The target is a VapC family toxin from a type II toxin-antitoxin system of Actinomycetes. Its site combines helices, their neighbouring loops and the C-terminal tail, and the binder is an antibody Fv.

Target sequence: MSLYLDTSALAKLVVAEDESEALREWLAARPDSPRITNVVGVVELHRFAARVSQAAVGAAVQVSNRIDKLELTPASLARAAMLPPPAAPTLDAMHIASASELTDLEALVTYDVRMISAATGYGLPVASPGQR

Starting design: VH: EVQLVQSGAEVKKPGESLKISCKGSGYDFGEGSLGWVRQMPGKGLEWMGIILPFFGITRYSPSFQGQVTISADKSITTAYLQWSSLKASDTAMYYCARLSKSGPGVTFHWGQGTLVTVSS VL: DIVMTQTPLSSPVTLGQPASISCRSSQSLDVNPYHIMLYWLQQRPGQPPRLLIYEASNRASGVPDRFSGSGAGTDFTLKISRVEAEDVGVYYCMQSRARPYTFGGGTKVEIK

In silico complex, binder last:
Amino acid sequence: MSLYLDTSALAKLVVAEDESEALREWLAARPDSPRITNVVGVVELHRFAARVSQAAVGAAVQVSNRIDKLELTPASLARAAMLPPPAAPTLDAMHIASASELTDLEALVTYDVRMISAATGYGLPVASPGQR
Amino acid sequence: EVQLVQSGAEVKKPGESLKISCKGSGYDFGEGSLGWVRQMPGKGLEWMGIILPFFGITRYSPSFQGQVTISADKSITTAYLQWSSLKASDTAMYYCARLSKSGPGVTFHWGQGTLVTVSS
Amino acid sequence: DIVMTQTPLSSPVTLGQPASISCRSSQSLDVNPYHIMLYWLQQRPGQPPRLLIYEASNRASGVPDRFSGSGAGTDFTLKISRVEAEDVGVYYCMQSRARPYTFGGGTKVEIK
């Protein structure tokens, strides 16, 4: 069973936020579940970290090295481009397309309300550990 | 208006094959997921599995994995539930259903049901 | 699998009186305080199910305000403030928190 983390979840592993402790504990309770994102999630994470601090950039490198990264093939990019509805934000569509291709998904881990709604619509199980 | 219209009732013998259908209209058939639900006579509801028609991906509940085939044809906005060899224990009402979140609310549309009777 | 346990199994109610149905899950259904993956369905005799309550407490479109849902975590309640003849049927809770989706065993509401 695998865990797909979008950028909002990855960011909590790079910078201490209200939910960061709960997320780390939740992940620690699932040591045998592979952590997965896509290459766009990694790009977004590093750009986020660069706006915060050099320490955050270092943490983003460490997080990125410990997570499996799905490539975006021409076929997967075409699916993301065409994913209904057209109004869905581009990056959300890219994450949903990547997560939907995982055979044994335990959860899409996200803190973004739009992603929670879109992922639920596609039958993806969602988790937001510690979100208040 | 969203509608899910299912194929008619079936009377079958054990060992026969069967394919029942669910035609969707009034929404983008590729948006979200669509599932099949079994209700055995006098019993509750059970999820059998879902299909994501845009991706062509099917996710089965464990007890139904390998027991049925769920598929879809986007060109005619139709989902299918299929058995290769029916058993008497397959006698049940079968519903297709779509749980969707578009905008602030949630909708849950159900087909009218297809009664399948399998008897020797 | 998340186990959904409903009580009571049967709820005979005098017309115009309240009814209360409990659903307990084996795991928390909360994604967060605002997204609780718990639904209530009504199945009238001879009809397909229909959605009454989504995300624990929100009435679906066209559902009368005598129906209300409450709860979070693992404990949930559906209430009918004044039961009408048209409310006869079986009520199910359902979760979409984890795959496979699962239903409670159902609660039959009937007029005595």

All structures and binding changes here are computed predictions, not measurements. Numbering runs sequentially along each chain. Binder residues are marked VH or VL, and unmarked residues belong to the target.

## Step 1

Problem: Does VH G30→D + VH F55→R + VL P33→N improve binding?

Solution: No, a large predicted regression. VH F55 lies against R79, L83, A97, S100 and Y122, and the variant has no reliable pose. Arginine plausibly suits this partly hydrophobic patch poorly, especially beside positive R79, though the other mutations may contribute.

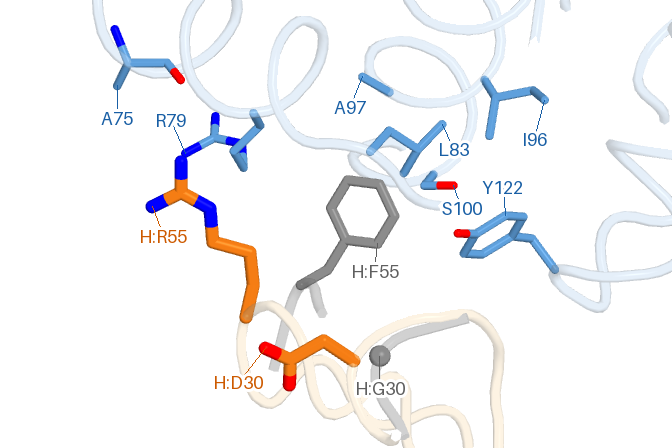
VH F55→R + VH G30→D, overlaid on the earlier pose near R79, L83 and Y122, with old side chains gray, new ones orange and target residues blue. Here and below, any dashes link polar atoms that lie close in one sampled model; some don't hold up in repeat predictions, and the text doesn't count them.

## Step 2

Problem: Is VH F55→L + VL V31→I + VL R99→Q an upgrade?

Solution: No, a steep predicted downgrade. VL V31 originally meets I116 and V126, and VL R99 meets P125; the new contacts are uncertain. Leucine keeps VH 55 hydrophobic but may cover its patch less well than a flat ring.

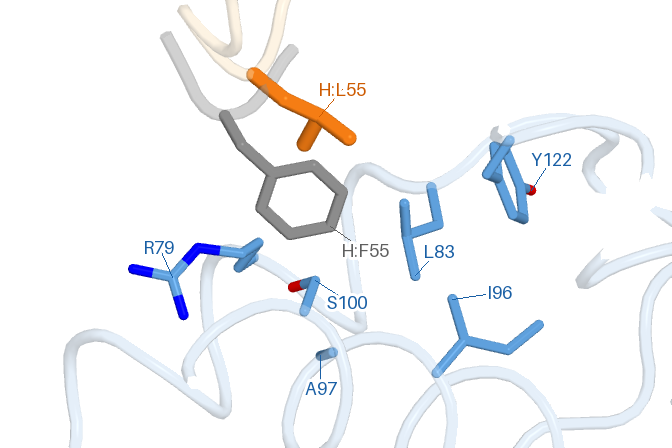
VH F55→L beside R79, L83, A97 and Y122.

## Step 3

Problem: Gain, loss or no change from VH G32→I + VH L52→I?

Solution: A large predicted loss. VH G32 grazes G121 and Y122, and VH L52 rests on Y122. The variant cannot be placed confidently, perhaps because branched side chains crowd this spot or distort the loops.

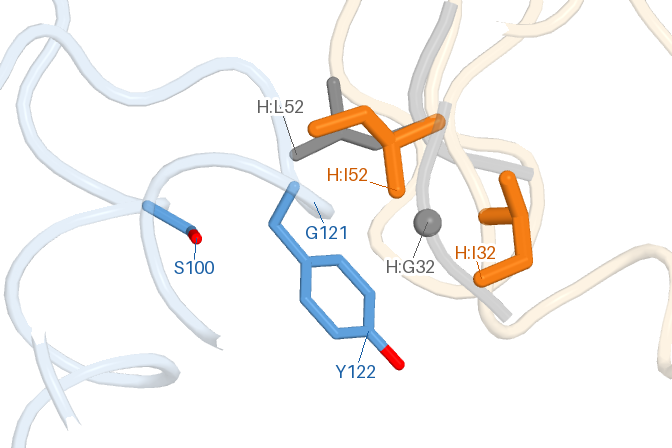
VH G32→I + VH L52→I, overlaid on the earlier pose near G121 and Y122.

## Step 4

Problem: Is VH F55→Y + VL R97→K + VL R99→K favourable or unfavourable?

Solution: Strongly unfavourable in the prediction, with no dependable pose. Tyrosine adds a hydroxyl that may be costly to bury, while lysine may miss the hydrogen bond from VL R97 to the V126 backbone. These effects cannot be separated.

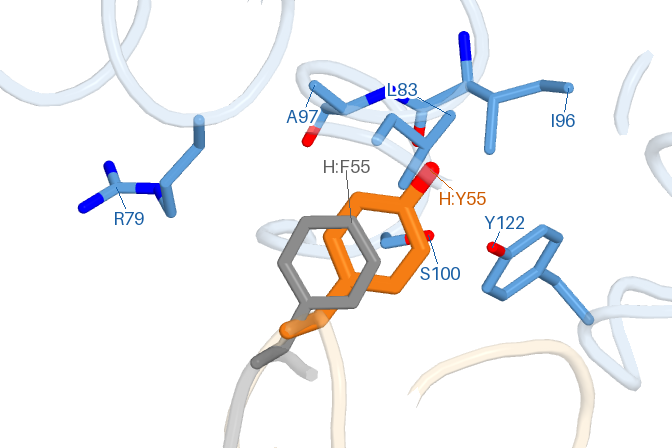
VH F55→Y, overlaid on the earlier pose near L83, A97 and S100.

## Step 5

Problem: Does VH F54→H + VH I57→T raise binding?

Solution: It does, as modelled. Histidine keeps the old ring's contacts with M82, L83 and P84 and adds a hydrogen bond to the R79 backbone, which phenylalanine's side chain cannot make. VH T57 gives up packing against E101 and just brushes S100. Either change could be responsible, and both carry forward.

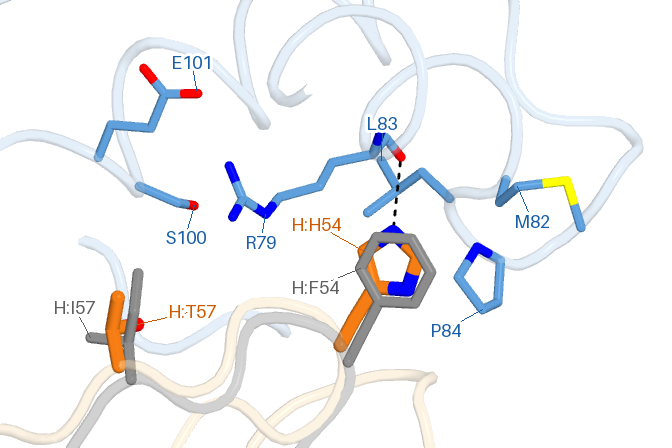
VH F54→H + VH I57→T beside R79, M82, P84 and E101.

## Step 6

Problem: What does VH L99→F + VL V31→I + VL P33→E do to binding?

Solution: Predicted binding becomes stronger. VL E33 keeps proline's contact with R132 and adds a salt bridge. The larger VH F99 settles on G121, which leucine hardly reached, and VL I31 still meets I116 and V126. Elsewhere, VH R59 pairs with D104 and VH K101 hydrogen bonds to T120, although packing on Y122 is lost. Better charge pairing may help, and all three mutations are kept.

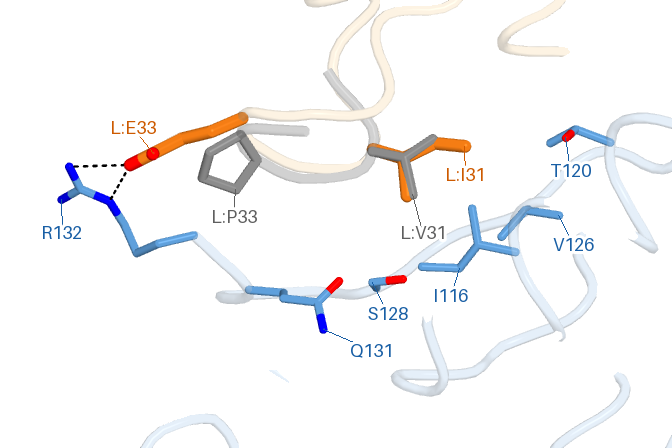
VL V31→I + VL P33→E beside I116, V126 and R132.

## Step 7

Problem: Does VH G30→M + VH H54→D + VH F55→D improve on the best design so far?

Solution: No, a severe predicted regression, without a trustworthy pose. Two rings covering the surface around L83 become short, charged side chains. Burying these probably costs more than any attraction to R79 repays.

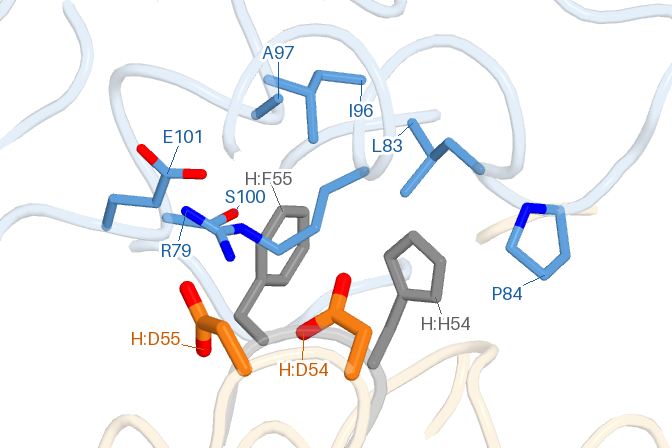
VH H54→D + VH F55→D, overlaid on the earlier pose near R79, L83 and E101.

## Step 8

Problem: Is VH D28→L + VH H54→F + VL Y101→S an upgrade?

Solution: No, a major computed downgrade. VH 28 still touches P84, but VH F54 loses the hydrogen bond to R79. The short VL S101 no longer reaches the G123 backbone, and VL R99 lets go of it too. Losing these bonds and the D104 salt bridge is a plausible cause.

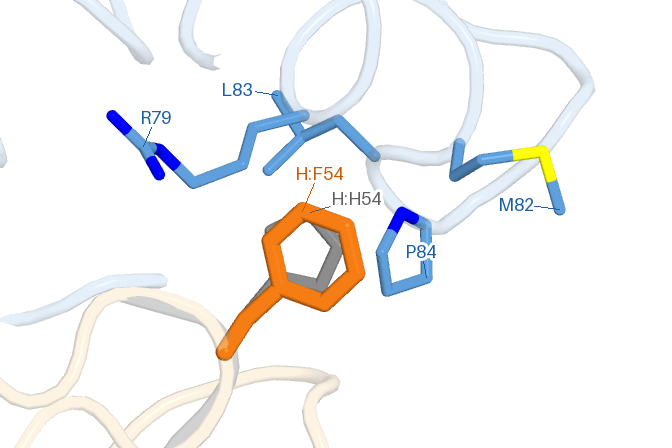
VH H54→F beside R79, M82, L83 and P84.

## Step 9

Problem: Gain, loss or no change from VH K101→R + VL R97→V + VL R99→Y?

Solution: A predicted gain. With more hydrogen bond donors than lysine, VH R101 keeps T120 and adds the S117 backbone. VL Y99 preserves arginine's bond to G123 and its packing against P125. VL V97 drops the bond to V126, which therefore seems dispensable. VH R59 trades its D104 salt bridge for a bond to the L105 backbone. All three mutations carry forward.

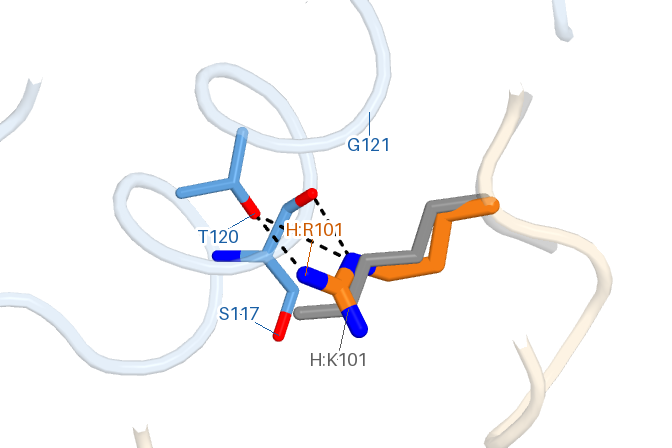
VH K101→R beside S117, T120 and G121.

## Step 10

Problem: Is VH L52→V + VH F55→W favourable or unfavourable?

Solution: Very unfavourable, as modelled. Tryptophan retains phenylalanine's partners and adds I96, while VH V52 sits more firmly against Y122. These contacts do not explain the decline, although VH R59 leaving M1 and D104 suggests a shifted fit.

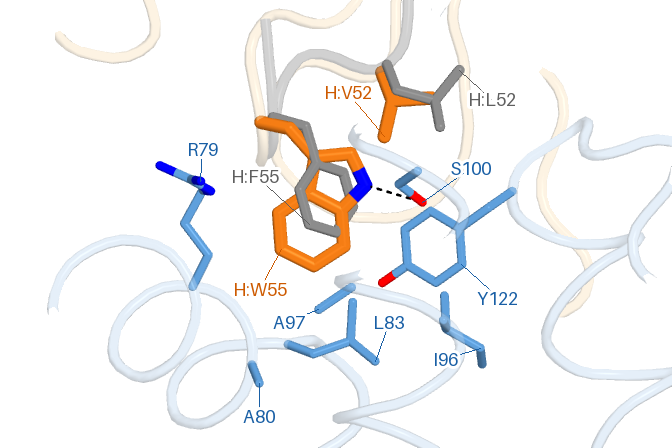
VH L52→V + VH F55→W beside L83, I96 and Y122.

## Step 11

Problem: Does VH I50→L + VL N32→Q + VL Y99→L raise binding?

Solution: It doesn't; predicted binding falls sharply. VH 50 stays marginal. VL Q32 exchanges asparagine's hydrogen bond to Q131 for one to the Y111 backbone. VL L99 keeps P125 but has no hydroxyl to offer G123, and VH R59 leaves L105. The new bonds apparently fail to compensate.

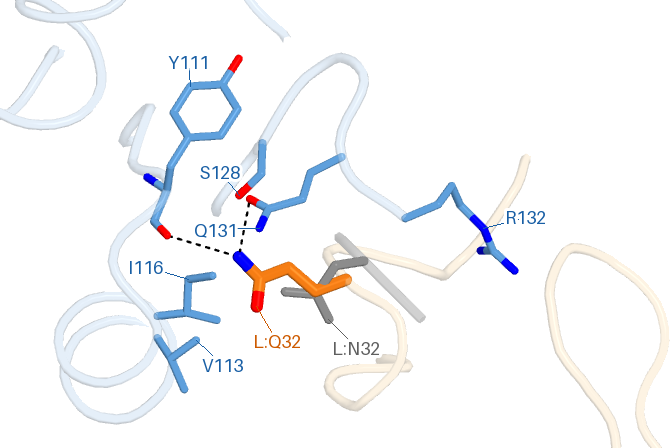
VL N32→Q beside Y111, I116 and Q131.

## Step 12

Problem: What does VH D28→M + VH T58→I + VL E33→Y do to binding?

Solution: Binding is expected to weaken. VH M28 leans more closely on P84, and VH I58 gains a glancing contact with T103. VL Y33 touches R132 and bonds to it backbone to backbone, but cannot form the salt bridge. That lost charge may outweigh the added packing.

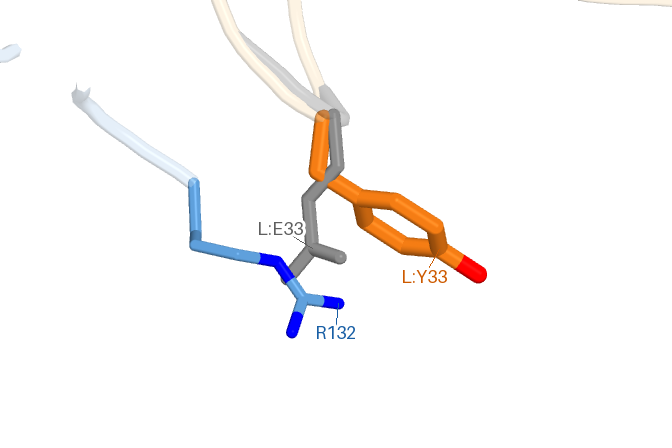
VL E33→Y beside R132.

## Step 13

Problem: Does VH G32→V + VH T57→S + VH R59→W improve on the best design so far?

Solution: No, a large computed regression, leaving the pose uncertain. Beforehand, VH T57 and VH R59 hydrogen bond to the backbones of S100 and L105, respectively. Rigid tryptophan may not reproduce arginine's reach, and valine may crowd VH 32.

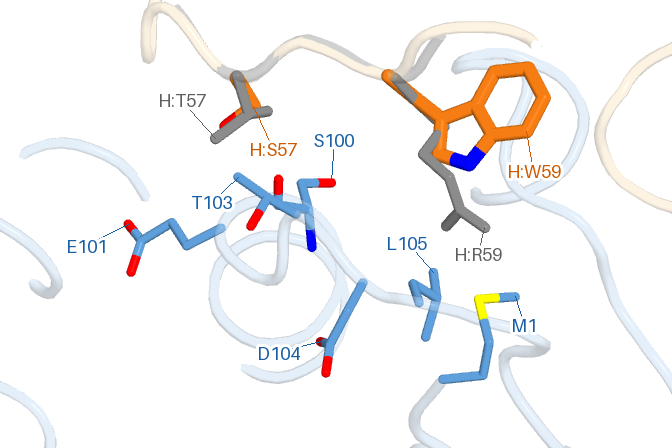
VH T57→S + VH R59→W beside S100, D104 and L105.

## Step 14

Problem: Is VH E31→S + VH L52→T + VH R101→N an upgrade?

Solution: No, a big predicted downgrade. VH S31 loses P84, VH T52 stays peripheral, and VH N101 loses the hydrogen bonds to S117 and T120. Serine and asparagine seem too short to span those gaps.

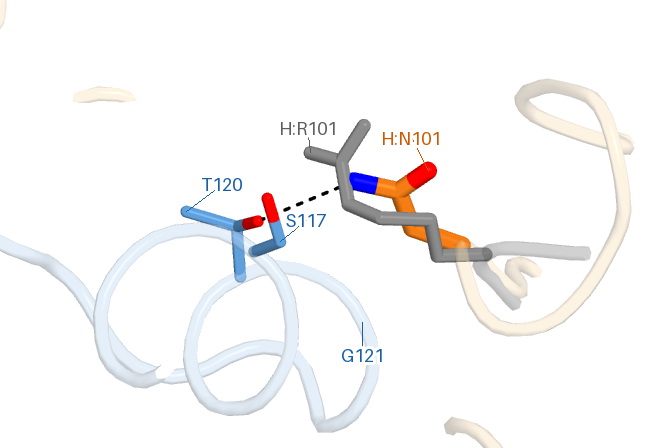
VH R101→N beside S117, T120 and G121.

## Step 15

Problem: Gain, loss or no change from VH S33→I + VH T57→Y + VL N32→V?

Solution: A heavy predicted loss, with no convincing pose. Valine cannot make the side-chain hydrogen bond from VL N32 to Q131. The bulkier VH residues may also crowd G121 to G123 and the space beside S100 and T103.

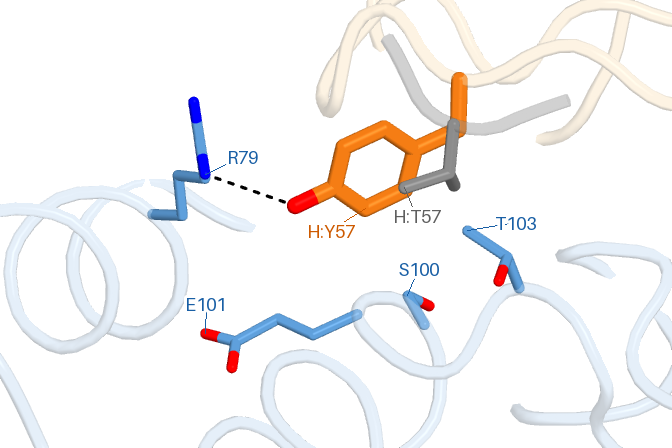
VH T57→Y beside S100, E101 and T103.

## What the target wants

The best design comes from step 9 and is predicted to bind far better than the start. It carries VH F54→H + VH I57→T + VH L99→F + VH K101→R and VL V31→I + VL P33→E + VL R97→V + VL R99→Y.

Final design: VH: EVQLVQSGAEVKKPGESLKISCKGSGYDFGEGSLGWVRQMPGKGLEWMGIILPHFGTTRYSPSFQGQVTISADKSITTAYLQWSSLKASDTAMYYCARFSRSGPGVTFHWGQGTLVTVSS VL: DIVMTQTPLSSPVTLGQPASISCRSSQSLDINEYHIMLYWLQQRPGQPPRLLIYEASNRASGVPDRFSGSGAGTDFTLKISRVEAEDVGVYYCMQSVAYPYTFGGGTKVEIK

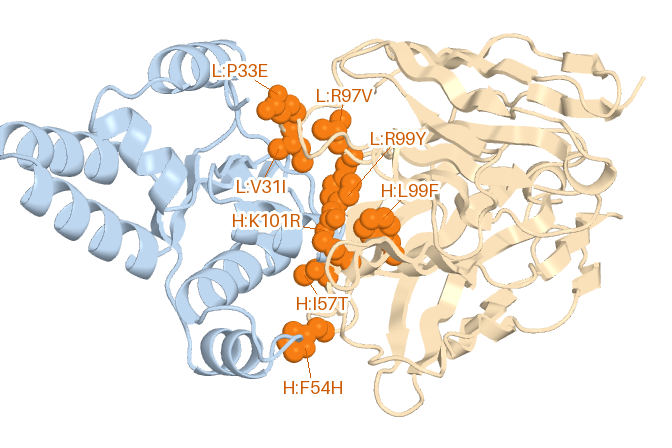
The final complex, with the target pale blue, the binder pale orange and mutated side chains as orange spheres.

The predictions favour hydrophobic packing from VH F55 against L83 and A97, VH F99 against G121, and VL I31 against I116 and V126. Around it, they favour hydrogen bond donors that reach the target's backbone: VH H54 to R79, VH T57 to S100, VH R59 to L105, VH R101 to S117, and VL Y99 and VL Y101 to G123. At the tail, VL N32 suits Q131 and acidic VL E33 suits R132.

They disfavour stripping away those polar groups, adding bulk at VH G32, or replacing VH L52 or VH F55, even conservatively. Because every mutation comes with others, these preferences remain inferences from combinations.